# Tuning a minibinder against a bacterial 2'-5' RNA ligase family protein

The starting design is a 94-residue minibinder that lays a four-stranded sheet and a helix against its target, a bacterial 2'-5' RNA ligase family protein.

Target sequence: VSHALKLPAHVTLQIPFHMNPMKELKLEGLLSSFSERHKAFPVKINGFGAFKPRVIYLKVEDHAPFIELHKDLQPMLAEELELLEREVTSKIHPHFTVATRDLKNAIFKEAWPQLEAREFKAEFTAQKISLLKHNGKTWDILKEFPLKQ

Starting binder sequence: DVEVLGFDVYDEDGDVIRIDLFIFPSDDDDPNIYRVLLAYRFEDTGFSGQAFFEFNVKTGEFEFMDEDDENNFAAVADFKDEIAAELKEELLNQ

Modelled complex:
């Protein structure tokens, strides 16, 4: 597995949707404006979680900044891009996906008991919003939009 | 030319999981093979994830692009047969 082909660590704010390519410049403008009105914020990762004890993830200590971003972002995208009802979410669960390369054992039954109590801490500043486009093989970063300092 | 198909499944507790399938055109070398991006979300918690795989419409087999995709798919693995059935219905009725 090539790490160079994988996205950096991220939290998803908008679930995948399909869009008319002619609207790409409009979307970029919306995201540029959105990013200028939201401040960069600290993110603390603390430990591992398991969702429906099948998927291991890294827990985010403070969900509130992500929830605030989603609450502002979702209605704007839904209205301006005419998103379908099923492309719109009312809740998010901020988390970081654990890459298989970061686990000694990818099998959940064997990995989770070792990770459940394992200490892991990281801290960084969320400084940008990334727009991704799937090309049929991989997710490509189309553009990044810095948050306000 | 991405085709989009959405449907809901229900876990043992009756909680709703919304599944969206983004289906790319079939492989030039094998018209039975489609690349599919599956996006799921659990309505109770807001937890979402995605898995990318190749689907063989004739055999019903999934081939995940890597271990990360297979691991992310685990959240909805109980519904694998239902997902396969939806893909077959959509792709064979074209």
């Amino acid at each position: 597995v090539s790490h160079a082909l994988k996205l950096p660590a991220h939290v998803t704010l908008q679930i995948p949707f399909h869009m008319n390519p002619m609207k790409e410049l409009k979307l970029e403008g919306l995201l540029s404006s959105f990013s200028e009105r939201h401040k960069a914020f600290p993110v603390k990762i603390n430990g591992f979680g398991a969702f429906k004890p099948r998927v291991i993830y890294l827990k985010v200590e403070d969900h509130a900044p992500f929830i605030e971003l989603h609450k502002d972002l979702q209605p704007m995208l839904a209205e301006e891009l005419e998103l379908l009802e099923r492309e719109v979410t009312s809740k998010i669960h901020p988390h970081f996906t654990v890459a298989t390369r970061d686990l000694k054992n990818a099998i959940f039954k064997e990995a989770w008991p070792q990770l459940e109590a394992r200490e892991f801490k990281a801290e960084f500043t969320a400084q940008k919003i990334s727009l991704l486009k799937h090309n049929g093989k991989t997710w490509d970063i189309l553009k990044e939009f810095p948050l306000k300092q | 030319d991405v085709e989009v198909l959405g449907f809901d499944v229900y876990d043992e507790d009756g909680d709703v999981i919304r599944i969206d399938l983004f289906i790319f055109p079939s492989d030039d070398d094998d018209p039975n093979i489609y690349r599919v991006l599956l996006a799921y979300r659990f309505e109770d918690t807001g937890f979402s994830g995605q898995a990318f795989f190749e689907f063989n419409v004739k055999t019903g087999e999934f081939e995940f692009m890597d271990e990360d995709d297979e691991n992310n798919f685990a959240a909805v693995a109980d519904f694998k047969d239902e997902i396969a059935a939806e893909l077959k219905e959509e792709l064979l009725n074209q």

The sheet meets the target around Pro16, Phe51, Arg86 and Trp139, while the helix reaches target Thr100. All structures and effects here come from computation, not from experiment. Each variant is built on and compared with the baseline, the best design so far.

## 1. Phe52Met

What happens when a flexible methionine replaces an aromatic ring on the binder's fourth strand?

Result: The predicted effect is neutral, and the baseline stays. Methionine rests against target His134, Gly136 and Lys137 just as phenylalanine does, suggesting that the ring is dispensable.

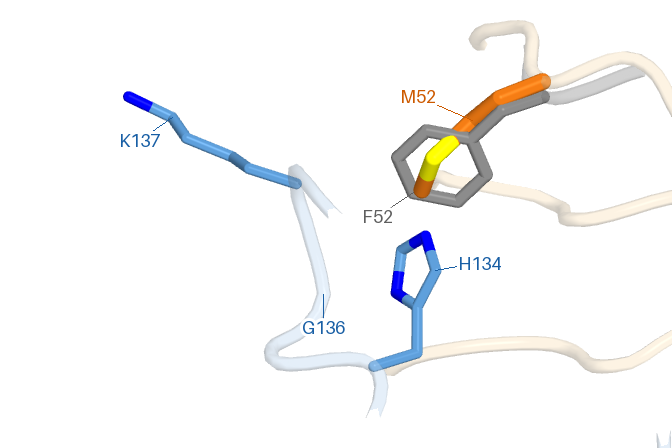
Phe52Met beside target His134, Gly136 and Lys137, with the old side chain gray, the new one orange and target residues blue. Each close-up shows one of several predicted models, with close polar atoms joined by dashes; the discussion ignores those that don't recur across predictions.

## 2. Leu37Ile + Phe52Tyr

How does the binder fare with a beta-branched residue on strand 3 and a hydroxyl added to ring 52?

Result: It is predicted to bind worse, so neither mutation is kept. Ile37 retains the contact with target Trp139 and adds His134, while Tyr52 forms new hydrogen bonds to the target backbone at Gly136 and Lys137. These contacts do not explain the loss, and neither mutation can be blamed alone.

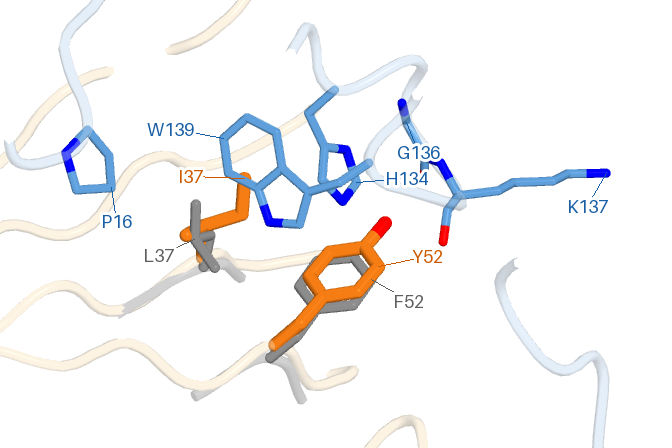
Leu37Ile + Phe52Tyr near target His134, Gly136, Lys137 and Trp139.

## 3. Asp66Trp

What if a small acidic residue in a binder loop becomes a bulky tryptophan?

Result: A large predicted loss leaves the baseline in place. Asp66 forms a salt bridge with target Lys6, whereas the variant cannot be placed reliably on the target. Lost charge or added bulk could be responsible, but there are no trustworthy new contacts to judge from.

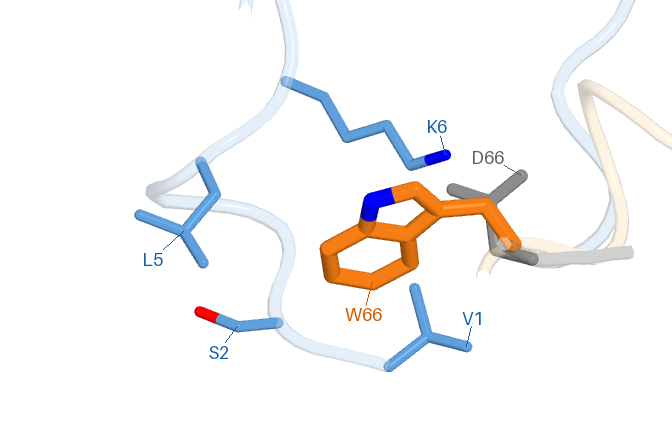
Asp66Trp, overlaid on the baseline's pose, near target Val1, Ser2, Leu5 and Lys6.

## 4. Glu90Lys

Does reversing a charge on the binder's second helix matter?

Result: The predicted effect is positive, and this variant becomes the baseline. Neither glutamate nor lysine makes a lasting contact with the target, so the interface offers no direct explanation.

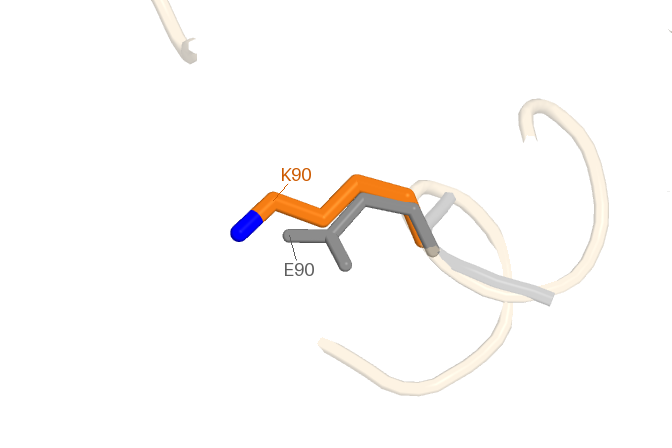
Glu90Lys, with no target residue near enough to draw.

## 5. Arg41Tyr + Phe52Asn

What follows when strand 3 gains an aromatic ring and strand 4 trades one for a small amide?

Result: The pair brings a predicted gain, and both mutations join the baseline. Arg41 lies against target Ile15 and Thr89 and hydrogen-bonds to the backbone of Arg86 and Val88. Tyr41 keeps the Thr89 contact but bonds to the backbone of target Lys91. Asn52 exchanges the ring's packing for a hydrogen bond to target His134.

Meanwhile, binder Arg18 takes over the backbone bonds to target Arg86 and Val88, and its charge no longer sits close to that of Arg86. Less crowding of positive charges may help, though neither mutation is tested alone.

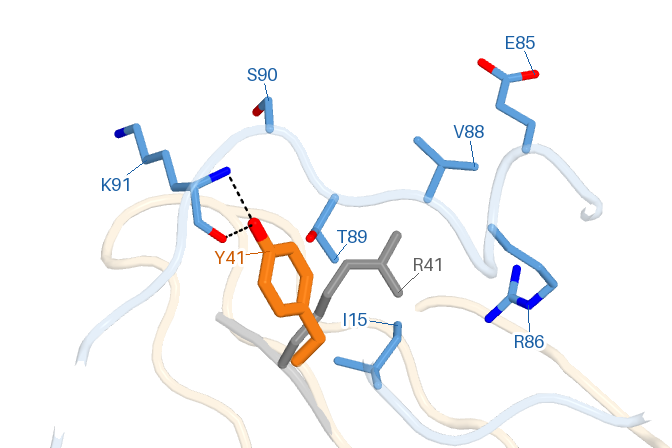
Arg41Tyr among target Ile15, Arg86, Val88, Thr89 and Lys91.

## 6. Phe24Tyr + Phe47Leu

How do an extra hydroxyl on strand 2 and a smaller hydrophobic residue on strand 4 affect the design?

Result: The predicted effect is negative, and the baseline stands. Tyr24 preserves packing against target His134 and Gly136 and adds a hydrogen bond to His134. Leu47 still meets target Phe51, His93 and His95, but loses Val55 and Tyr57. Poorer filling of that site is a plausible cause, although this pair cannot establish it.

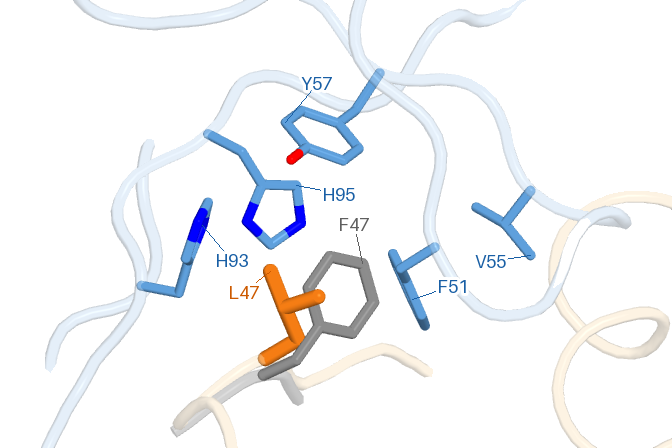
Phe47Leu among target Phe51, Val55, Tyr57, His93 and His95.

## 7. Ala39Gln + Tyr41Asn

What if two nearby positions on strand 3 both carry polar amides?

Result: This variant is predicted to bind worse and is set aside. Gln39 extends alanine's contact with target Pro16 to Ile15. Asn41 only grazes target Thr89 and lacks tyrosine's bond to the Lys91 backbone. Too little reach at 41, or too much bulk at 39, could account for the loss.

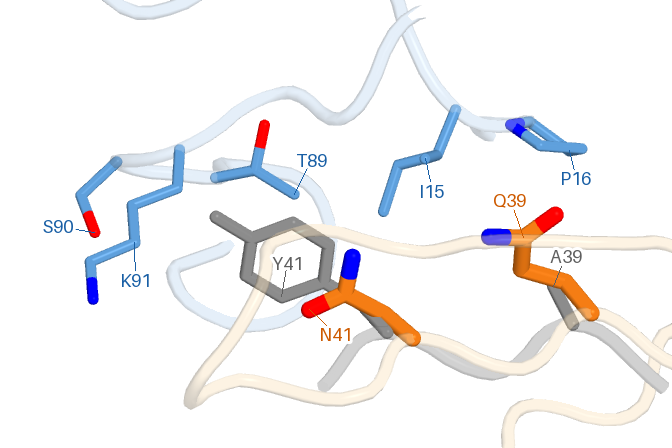
Ala39Gln + Tyr41Asn near target Ile15, Pro16, Thr89 and Lys91.

## 8. Asp20Glu

What does lengthening an acidic side chain on strand 2 by one carbon do?

Result: Predicted binding is about the same, so Asp20 stays. Glutamate preserves the salt bridge with target Arg86 and adds packing against it, but also approaches the negative charge of target Glu87. The packing and repulsion may offset each other.

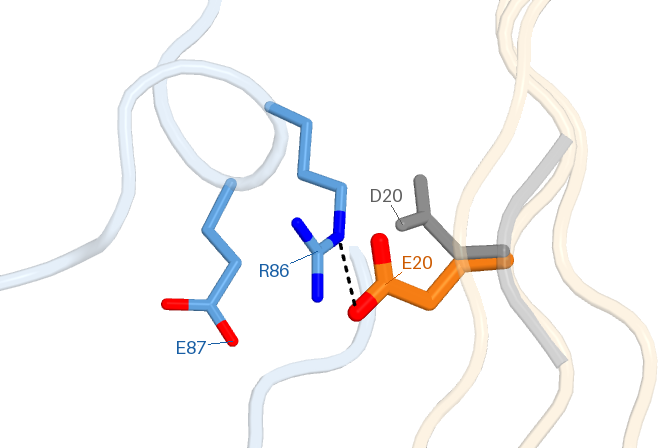
Asp20Glu beside target Arg86 and Glu87.

## 9. Gln50Arg + Asn52Glu

How does strand 4 respond when two neutral amides become opposite charges?

Result: There is no clear predicted change, and the baseline holds. Arg50 keeps glutamine's packing against target Pro16 and Trp139 but drops its hydrogen bond to Trp139. Glu52 bonds to that tryptophan while retaining target His134, so one position may compensate for the other.

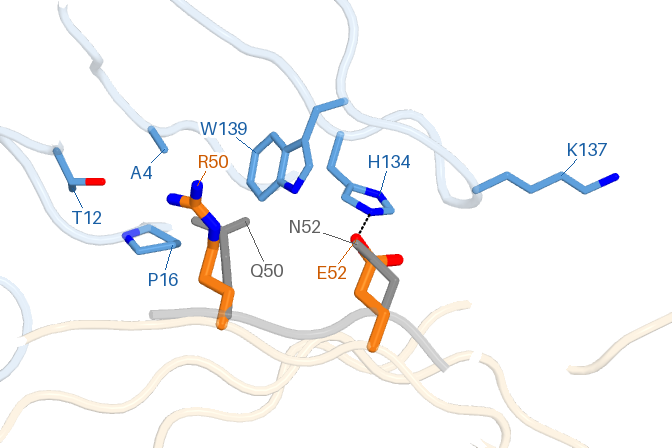
Gln50Arg + Asn52Glu near target Pro16, His134 and Trp139.

## 10. Phe47Leu

What does the leucine on strand 4 do by itself?

Result: Alone it gives a predicted loss, so Phe47 remains. Contacts with target Val55 and Tyr57 disappear again, while those with Phe51, His93 and His95 persist. With the mutation isolated, the inference is firmer: this ring-rich site seems to need the reach and flat face of phenylalanine.

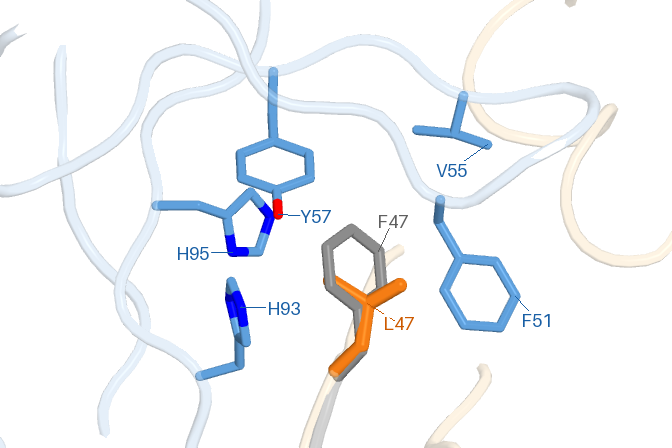
Phe47Leu with target Phe51, Val55, Tyr57, His93 and His95.

## 11. Phe22Leu + Asp68Ile

What if aliphatic side chains replace a ring on strand 2 and an acid on helix 1?

Result: The predicted effect is neutral, and neither is carried forward. Phe22 covers target Pro16, Phe17 and His18, while Leu22 merely brushes His18. Ile68 touches target Ala99 but gives up aspartate's hydrogen bonds to Thr100. New contacts from binder Glu67 to target Arg101, and from binder Asn71 to the target's Val98 backbone, may make up the difference.

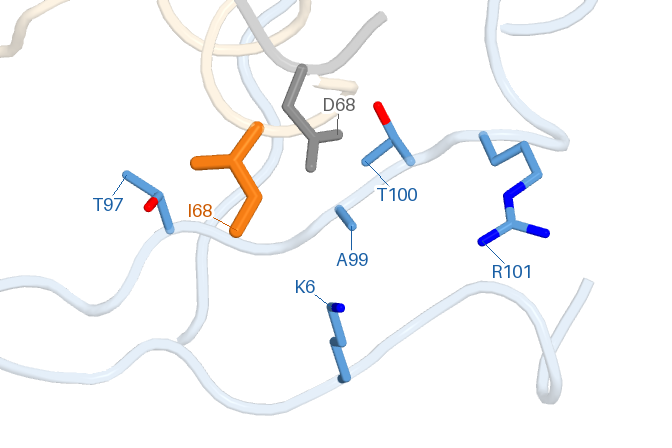
Asp68Ile near target Thr97, Ala99, Thr100 and Arg101.

## 12. Arg18His

What changes when a long arginine on strand 2 becomes a compact histidine?

Result: The prediction hardly moves, and Arg18 stays. Arginine hydrogen-bonds to the target backbone at Arg86 and Val88, whereas histidine scarcely reaches Arg86. Those bonds may contribute little overall, as often happens when water can supply alternatives.

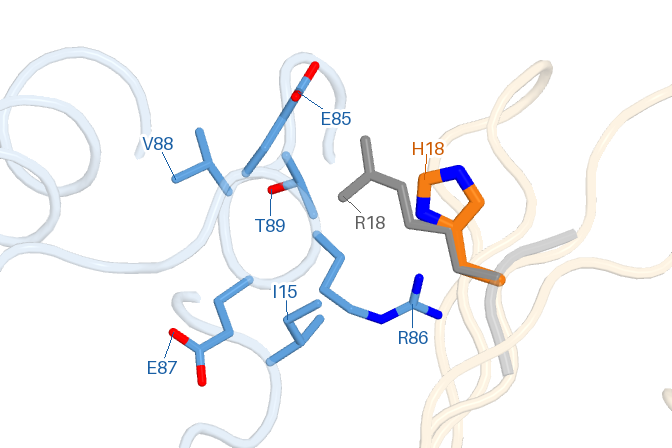
Arg18His beside target Glu85, Arg86, Glu87 and Val88.

## 13. Ala39Val

How does a modest increase in bulk on strand 3 play out?

Result: Neither a gain nor a loss is predicted, so the baseline keeps alanine. Both side chains sit against target Pro16. Valine apparently fits without finding a new partner.

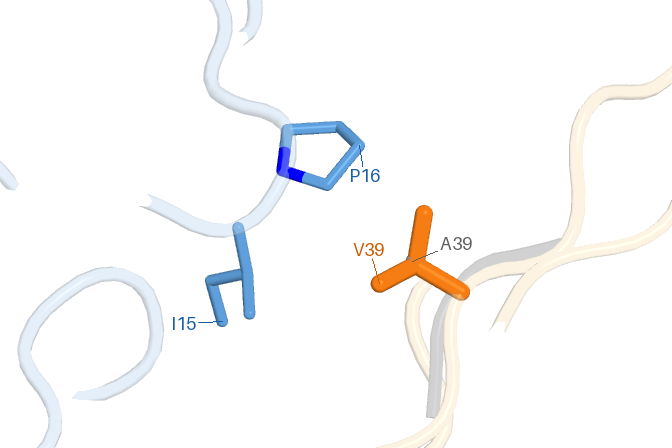
Ala39Val beside target Ile15 and Pro16.

## 14. Arg35Ser + Ala39Leu

What about leucine at that position, together with a short serine earlier in strand 3?

Result: Predicted binding is worse, and both mutations are dropped. Ser35, like arginine, only skims target Gly136 and Lys137. Leu39 reaches target Ile15 as well as Pro16, while binder Phe22 loses touch with target His18. A larger residue at 39 may disturb neighboring packing, though removing the charge at 35 could also matter.

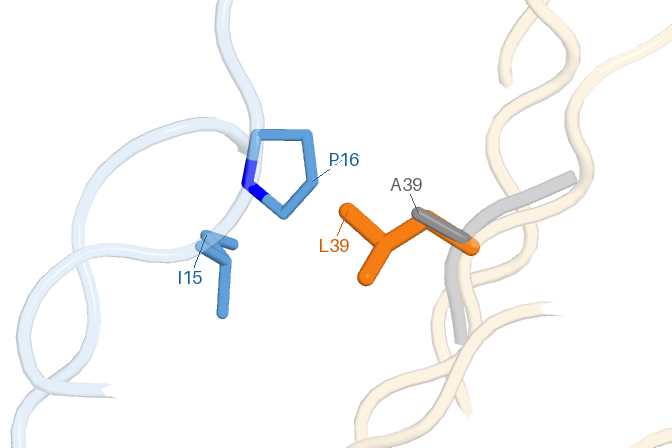
Ala39Leu next to target Ile15 and Pro16.

## 15. Tyr41Trp + Phe42Ile

What happens when one ring on strand 3 grows and its neighbor turns aliphatic?

Result: The variant is predicted to bind about as well as the baseline, which stays. Trp41 reproduces tyrosine's contact with target Thr89 and its bond to the Lys91 backbone, consistent with both being aromatic hydrogen-bond donors. Ile42 holds on to target Phe51 but lets go of Lys52.

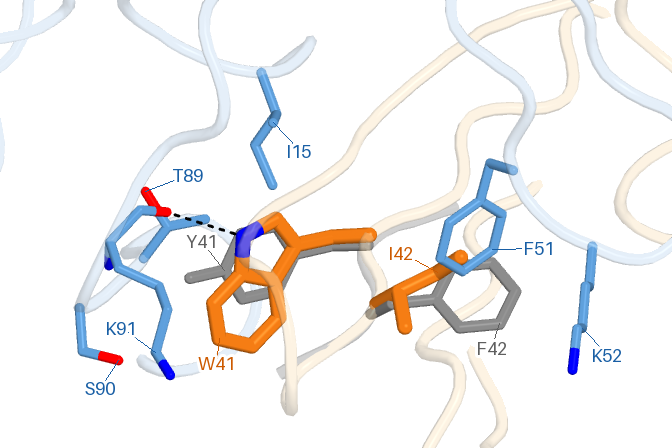
Tyr41Trp + Phe42Ile near target Phe51, Lys52, Thr89 and Lys91.

## 16. Asp20Met + Glu67Asp

How does the design fare with a nonpolar side chain replacing an acid on strand 2, plus a shorter acid on helix 1?

Result: It is predicted to bind better and becomes the baseline. Met20 trades the salt bridge with target Arg86 for packing against Ile15, Arg86 and Glu87. Glu67 rests against target Thr100, whereas Asp67 has only faint contact with Thr100 and Lys104.

Elsewhere, the backbones of binder Phe7 and Ile19 lose their bonds to target Arg86, and binder Arg18 gains one to the backbone of target Glu85. Methionine may offer glutamate's reach without its repulsion, but the gain belongs to the pair.

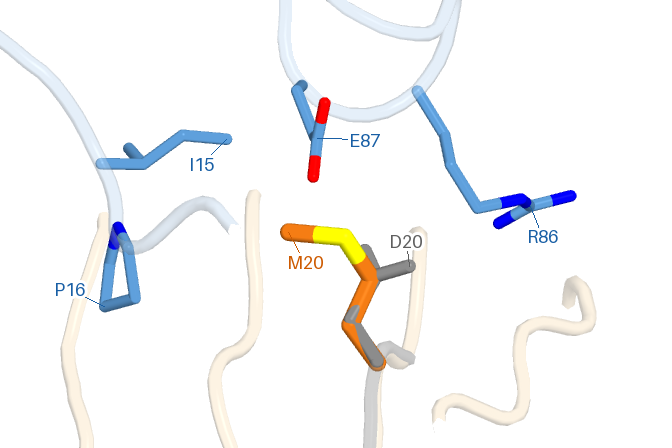
Asp20Met among target Ile15, Pro16, Arg86 and Glu87.

## The resulting design and its lessons

The best design overall carries Asp20Met + Arg41Tyr + Phe52Asn + Glu67Asp + Glu90Lys. It is predicted to bind far better than the start, with a confidently modelled interface.

Final binder sequence: DVEVLGFDVYDEDGDVIRIMLFIFPSDDDDPNIYRVLLAYYFEDTGFSGQANFEFNVKTGEFEFMDDDDENNFAAVADFKDEIAAELKEKLLNQ

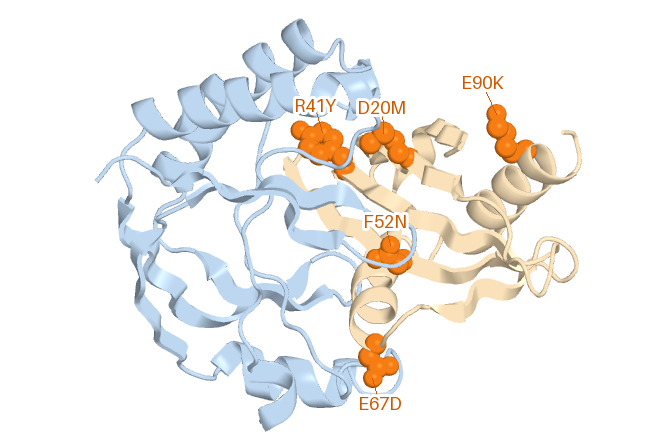
The whole final complex, with the target pale blue, the binder pale orange and side chains that differ from the start as orange spheres.

The predictions favor a binder whose sheet carries the interface. The clearest preference is for phenylalanine at binder position 47, among target Phe51, Tyr57, His93 and His95. Evidence from paired mutations supports an aromatic hydrogen-bond donor at 41, reaching target Thr89 and Lys91, and a flexible nonpolar residue at 20, beside target Ile15 and Arg86. It also supports a polar residue at 52 that can bond to target His134. Away from the interface, lysine is favored at binder position 90 for reasons the contacts do not reveal.

Binder positions 18, 22, 42, 50 and 68 appear tolerant in the combinations tried. Position 39 accepts alanine or valine, while longer side chains there appear only in pairs with predicted losses. The predictions also argue against combining Ile37 with Tyr52, against shrinking Phe47 to leucine and, most strongly, against replacing the binder's Asp66 with tryptophan.